Remodelling a minibinder against a CRP-like cAMP-binding protein

The starting design was a 75-residue minibinder that lay along a CRP-like cAMP-binding protein from Streptomycetaceae, pairing its first and fourth strands with strands of the target. All structures were models, and computation alone decided whether a change strengthened, weakened or maintained binding.

Target sequence: MIMLDAGSTLITLTGQRGERALLAVRGAGDLLGELAVLDEQPRTASVIAAEACHVRIIPASEFLAFVEEHRLLAPLLRHAITRVREAETVRLELSTASVPVRLASALGRLSAAASSTASGLVVRLTQTELSQMIGASRNAVGNALRPWREAGWVTTESGGGLLIRNIGAIQSHAHTQA

Starting design: FRRIYLTVDFKGGYLILLFRVTEDGRENEFRIEIPYDPSVPFSYVDVWFSLEGNTLRVEVRDSRGNREVYYFPLN

Predicted structure:
Amino acid sequence: MIMLDAGSTLITLTGQRGERALLAVRGAGDLLGELAVLDEQPRTASVIAAEACHVRIIPASEFLAFVEEHRLLAPLLRHAITRVREAETVRLELSTASVPVRLASALGRLSAAASSTASGLVVRLTQTELSQMIGASRNAVGNALRPWREAGWVTTESGGGLLIRNIGAIQSHAHTQA
Amino acid sequence: FRRIYLTVDFKGGYLILLFRVTEDGRENEFRIEIPYDPSVPFSYVDVWFSLEGNTLRVEVRDSRGNREVYYFPLN
Repeated sequence: MIMLDAGSTLITLTGQRGERALLAVRGAGDLLGELAVLDEQPRTASVIAAEACHVRIIPASEFLAFVEEHRLLAPLLRHAITRVREAETVRLELSTASVPVRLASALGRLSAAASSTASGLVVRLTQTELSQMIGASRNAVGNALRPWREAGWVTTESGGGLLIRNIGAIQSHAHTQA
Repeated sequence: FRRIYLTVDFKGGYLILLFRVTEDGRENEFRIEIPYDPSVPFSYVDVWFSLEGNTLRVEVRDSRGNREVYYFPLN
């Protein structure tokens, strides 16, 4: 069980053949691994940080004892339900939405966790990482980004990453293509 | 981009922190093993990690206030 106190993390699931799927982005104040603690099913997951990070690592039994002592079961259940509903939304997007819609939705979630600058919100993910996150090829991600770059709604930063200048326009444009 | 991967495991009375740092196809791996006694109430471990120049800095503090700092040079 991991509490994220600072920084942004990527949550991945590693398959038996070494394949990786990006499951979520988490920010400060988030819990990681709470579902594995609650459902008692083993999972392999890694924390991926793009920058400096602080985590608190808590064994499952200690976490559950803390929840009981402080009467936090109802808040924990609400948090877990929120995570399940988020996963259901992502699953529906994968089966029904175009690459531009999936990418715009993912960038929206990342913008909520991203660092702000005077120029916009910075997302420190590569095109390869974005492709893994939305289940698309790297080329398909690039094709979806191109019109948004041409419109000035997103730019590539030196050293990699994306500066999002207008998430609303991106989301609107993606849905007109759906 | 440089990425820091942290994998956490509890094995044989140890908390195992496995760090992997990637940059432009290069990869470095560092392992920290911290003694862990599950009989101590409210046991937890705080971990701060960052890249400072060409060095991975890891600071670990347990629930009793013991502190260790590790410096791992990349490459």

Binder Ile4 and Leu6 made backbone hydrogen bonds with target Ala49 and Val47, while binder Val45, Val47 and Phe49 paired with target Ile57, Val55 and Cys53. Binder Arg3 formed a salt bridge with target Glu129, and binder Asp46 with target Arg56. Each variant was compared with the reference, the best design up to that point, initially the starting one. Mutations always refer to the binder.

S50A was expected to make little difference. In the fourth strand, alanine rested against target Ala52 as serine had, suggesting that the hydroxyl was dispensable.

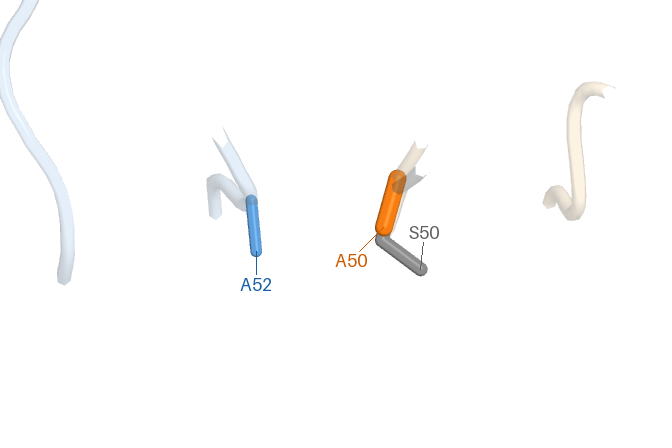
S50A beside target Ala52, with the old side chain gray, the new one orange and the target blue. Throughout, dashed lines are the polar contacts of just the one model drawn; the text follows the consensus of the predictions, so the two can differ.

V8T performed like the reference in silico. This first-strand valine had touched target Ile2 and Ile57. The more polar threonine kept only Ile57, at no apparent cost.

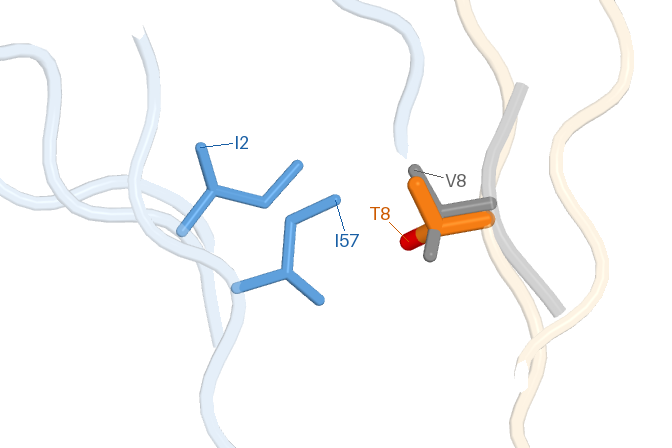
V8T with target Ile2 and Ile57.

With E29R+S50A, predicted binding again held level. Neither charge at position 29, in the third strand, made lasting contact with the target, and Ala50 still met target Ala52.

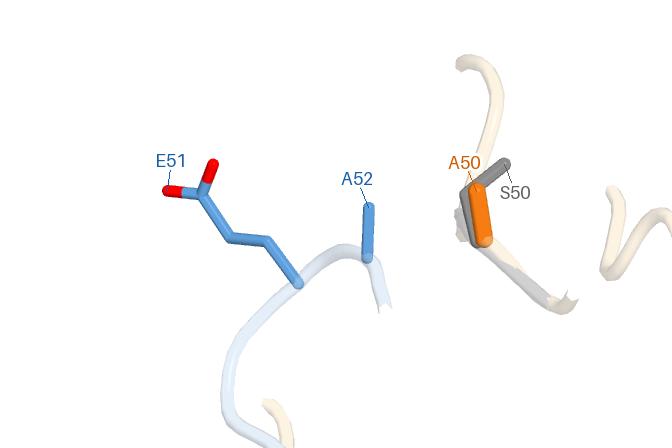
S50A with target Glu51 and Ala52.

S43E was expected neither to help nor to hurt. The loop serine had only grazed the target around Glu62. Glutamate put a like charge near that residue, but the design seemed to tolerate it.

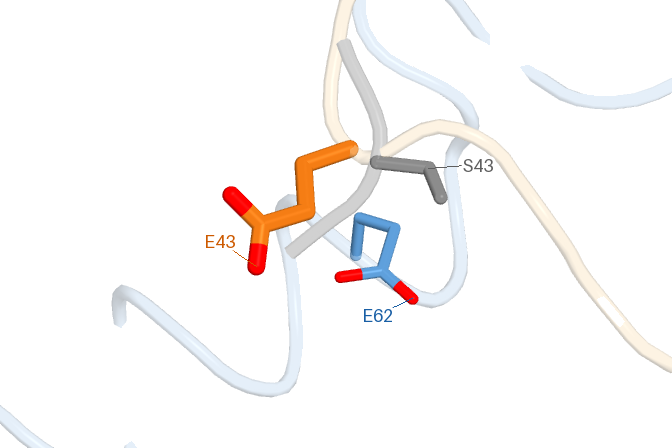
S43E near target Glu62.

F1H+Y5H matched the reference in silico. Phe1 had spread across target Arg124, Leu125 and the loop and strand at Gly159 to Gly161. Histidine held only Gly159, adding a hydrogen bond to its backbone. In the first strand, His5 took over the tyrosine's contact with target Ile48.

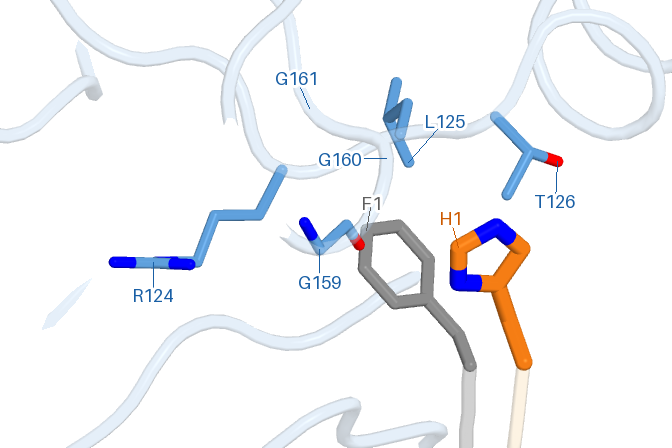
F1H beside target Arg124 to Thr126 and Gly159 to Gly161.

I4P+S50A left the prediction about where it was. Proline cannot donate a backbone hydrogen bond but can accept one, and Pro4 stayed bonded to target Ala49 while also nestling against it. Ala50 remained on target Ala52.

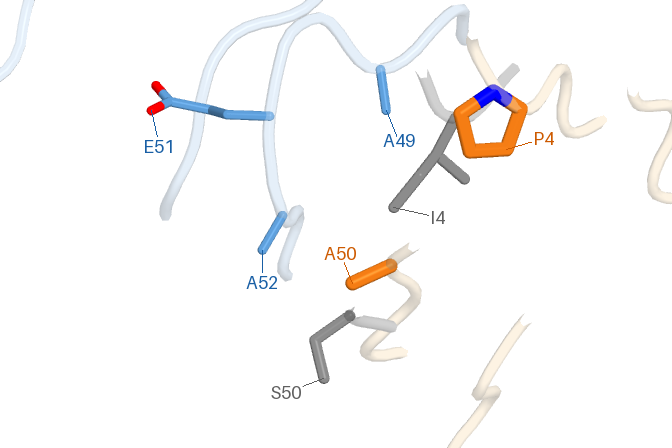
I4P+S50A with target Ala49, Glu51 and Ala52.

F1L+F10I also came out even in silico. Leu1 only skimmed the target, and Ile10 lost the contacts its ring had made with target Ile57 and Pro59. The contacts do not explain why these losses cost so little.

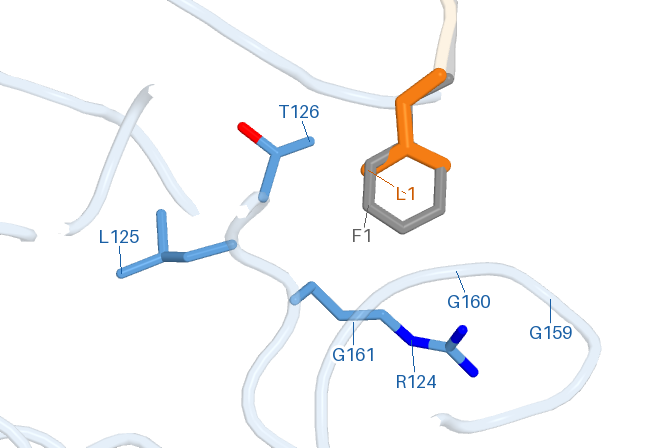
F1L beside target Arg124 to Thr126 and Gly159 to Gly161.

For S43R, no real change in binding was expected. Arginine turned a glancing contact into a salt bridge with target Glu62. Since glutamate had fared similarly, charge here appeared unimportant, perhaps because water screened it.

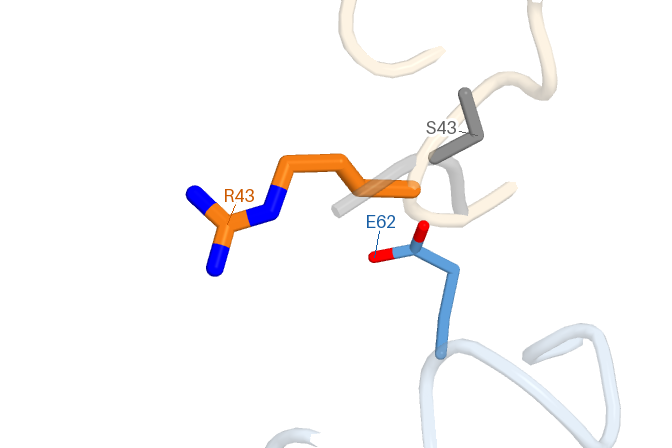
S43R with target Glu62.

R2H+Y44W ran level with the reference in silico. Both were loop positions: histidine, like arginine, only brushed target Ala50, and tryptophan lay against target Arg56 as tyrosine had. None of the mutations so far was kept.

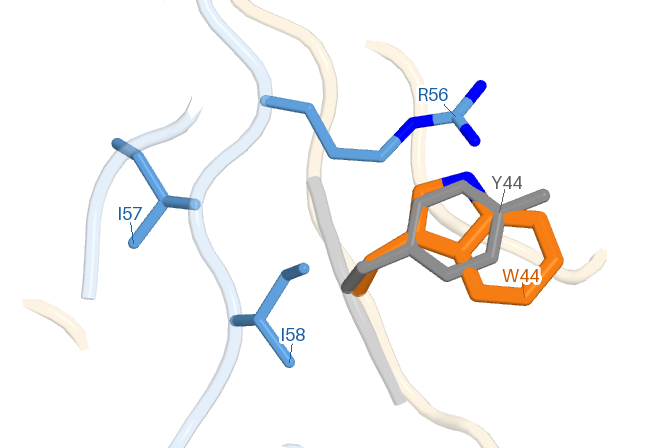
Y44W with target Arg56, Ile57 and Ile58.

F1M+V8P outperformed the reference in silico and replaced it. The flexible methionine kept target Arg124 and Gly160, gave up Leu125, Gly159 and Gly161, and reached Thr126. Pro8 retained the valine's nonpolar contacts with target Ile2 and Ile57. Elsewhere, binder Phe10 gained target Ile58, and binder Trp48 formed a hydrogen bond with target His54. A better fit for methionine or a stiffer backbone at proline might have contributed, but neither mutation was tested alone.

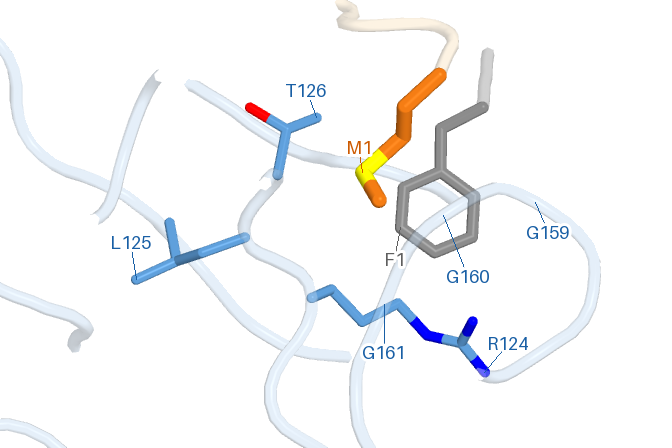
F1M beside target Arg124 to Thr126 and Gly159 to Gly161.

F42Y was expected to help, and was carried forward. The loop phenylalanine had leaned on Phe66 in a target helix, with its backbone hydrogen-bonded to target Glu62. Tyrosine kept both interactions, extended the packing to target Ala65 and Glu69, and hydrogen-bonded to Glu69. The added hydroxyl probably suited a patch where nonpolar surface ended in a carboxylate. The gain came even though binder Asp46 lost its salt bridge to target Arg56.

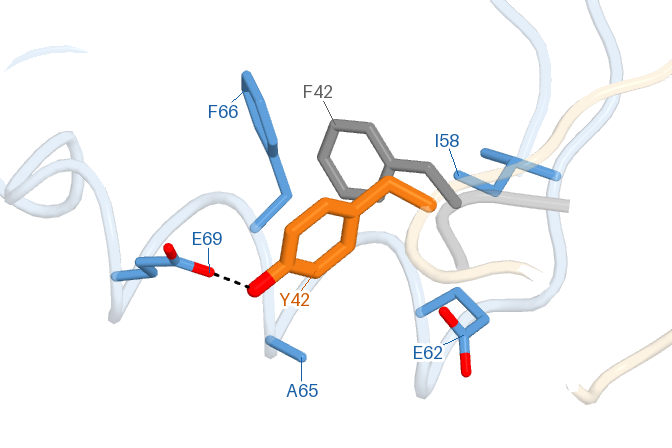
F42Y with target Glu62, Ala65, Phe66 and Glu69.

W48F+F49Y underperformed in silico and was dropped. In the fourth strand, Phe48 still touched target His54 but, lacking the indole NH, lost the hydrogen bond. Tyr49 stayed paired with target Cys53 but lost contact with target Ala49, possibly because its hydroxyl fitted that nonpolar spot poorly. Either loss could have been responsible.

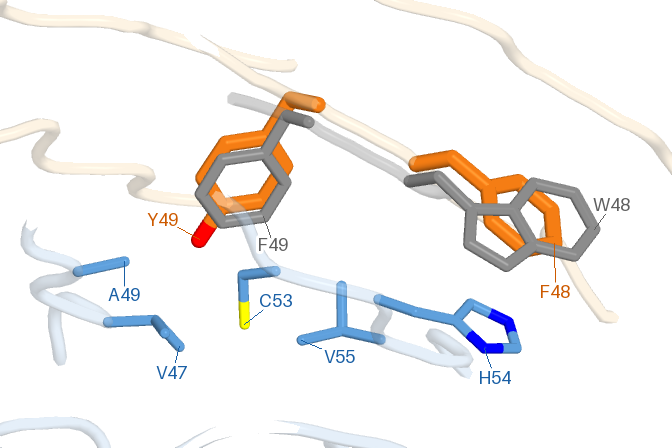
W48F+F49Y with target Val47, Ala49, Cys53, His54 and Val55.

R2K was expected to be neutral, and was not kept. Lysine preserved the charge and, like arginine, made only fleeting contact with target Ala49 and Ala50.

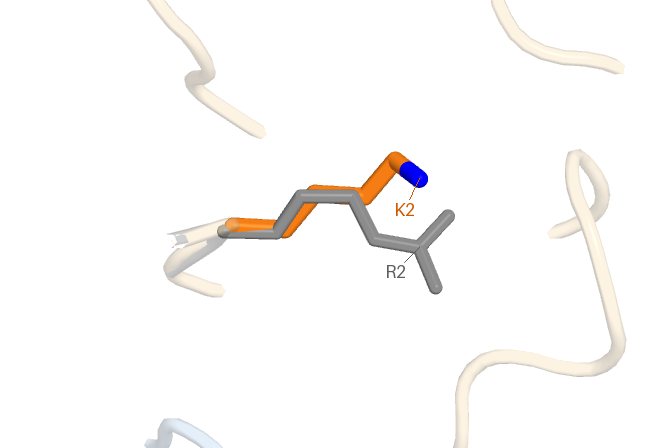
R2K, with no target residue close enough to be drawn.

R2F+R3M underperformed by a wide margin in silico and was discarded. Phe2 settled against target Glu51. Met3 touched target Ile48, Leu125 and Glu129, but gave up the arginine's contact with target Leu10 and its salt bridge to Glu129. Binder Thr7 also lost its hydrogen bond to target Ser46. The missing salt bridge was a likely cause, since methionine offers a carboxylate no charged partner, although Phe2 may have shared the blame.

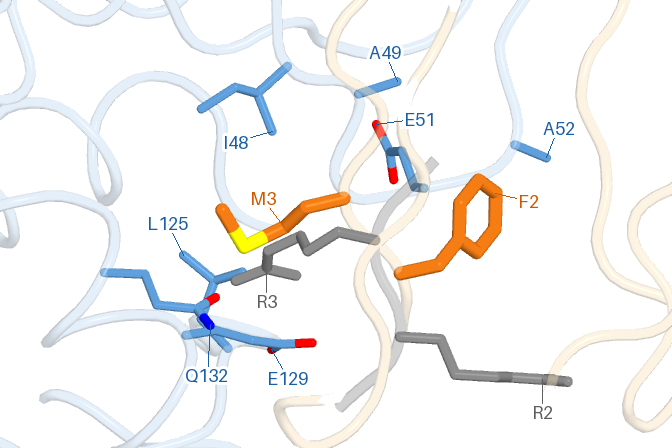
R2F+R3M with target Ile48, Glu51, Leu125 and Glu129.

P8K+D46S kept pace with the reference in silico, without displacing it. Lys8 maintained contact with target Ile2 and Ile57, presumably through its aliphatic stem. Asp46, in the fourth strand, had hydrogen-bonded to target His54 and lain against target Arg56, but sat near the like charge of target Asp5. Serine removed that charge and largely lost the contacts, so the effects may have cancelled.

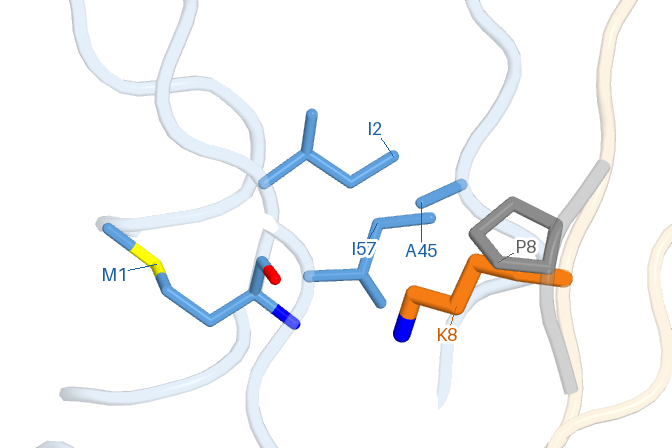
P8K with target Met1, Ile2, Ala45 and Ile57.

T7D+D46R was expected to help and became the reference. In the first strand, Asp7 preserved the threonine's hydrogen bond to target Ser46. Arg46 lost the bond to target His54 but stayed against target Arg56, despite their shared charge. Binder Leu6 also gained side-chain contact with target Val47. Removing the acid near target Asp5 while keeping the packing that serine had lost may have helped, though Asp7's share could not be separated out.

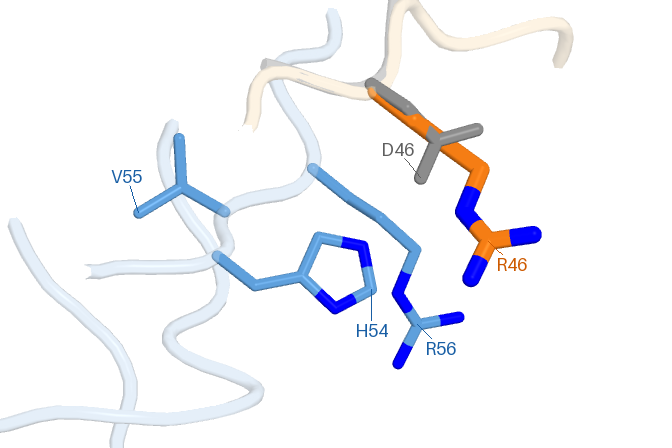
D46R with target His54, Val55 and Arg56.

S43A+V45I was expected to leave binding essentially unchanged, and was not adopted. Ala43 remained at the fringe of the interface. Ile45 kept the backbone pairing with target Ile57, which an extra side-chain carbon evidently did not disturb.

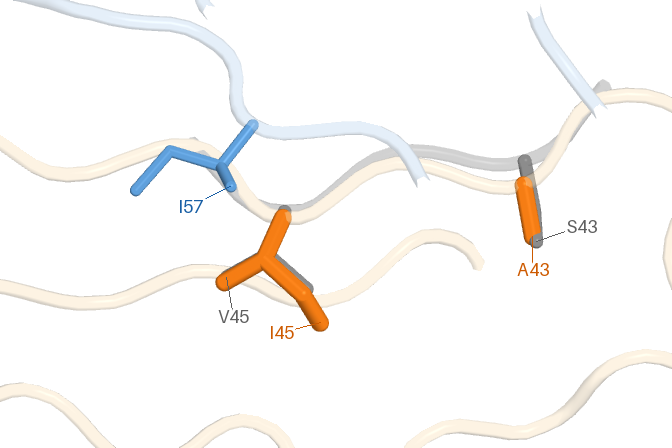
S43A+V45I with target Ile57.

The best design overall carried F1M+T7D+V8P+F42Y+D46R. It far outperformed the starting design in silico, and its interface was predicted with confidence.

Final design: MRRIYLDPDFKGGYLILLFRVTEDGRENEFRIEIPYDPSVPYSYVRVWFSLEGNTLRVEVRDSRGNREVYYFPLN

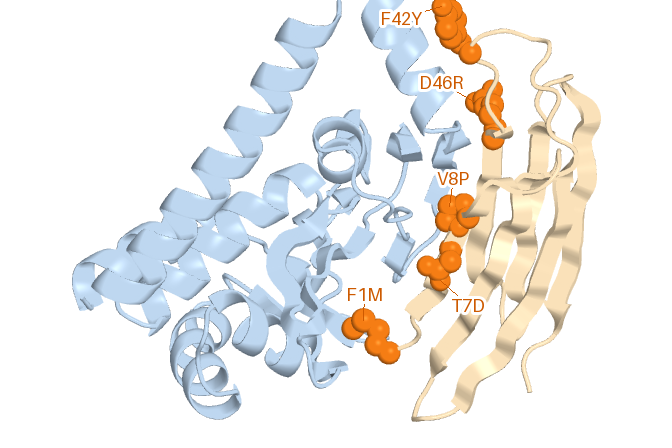
The final complex, with the target pale blue, the binder pale orange and side chains that differ from the start as orange spheres.

For this target, the predictions favored a binder that paired its first strand with target Val47 and Ala49, and its fourth with target Cys53, Val55 and Ile57. The clearest side-chain preference was tyrosine at binder position 42, whose ring met target Phe66 and whose hydroxyl could reach Glu69. The best model also had an arginine at 3 for target Glu129, a hydrogen-bonding group at 7 for target Ser46, tryptophan at 48 for target His54 and phenylalanine at 49 for target Ala49. Met1 with Pro8, and Asp7 with Arg46, were favored as pairs, although position 8 accepted varied side chains beside target Ile57.

Binder positions 29, 43 and 50 seemed indifferent to the substitutions tried, and an added salt bridge to target Glu62 brought no predicted benefit. The predictions argued against replacing binder Arg2 and Arg3 together with nonpolar residues, and against exchanging the Trp48 and Phe49 pair for phenylalanine and tyrosine.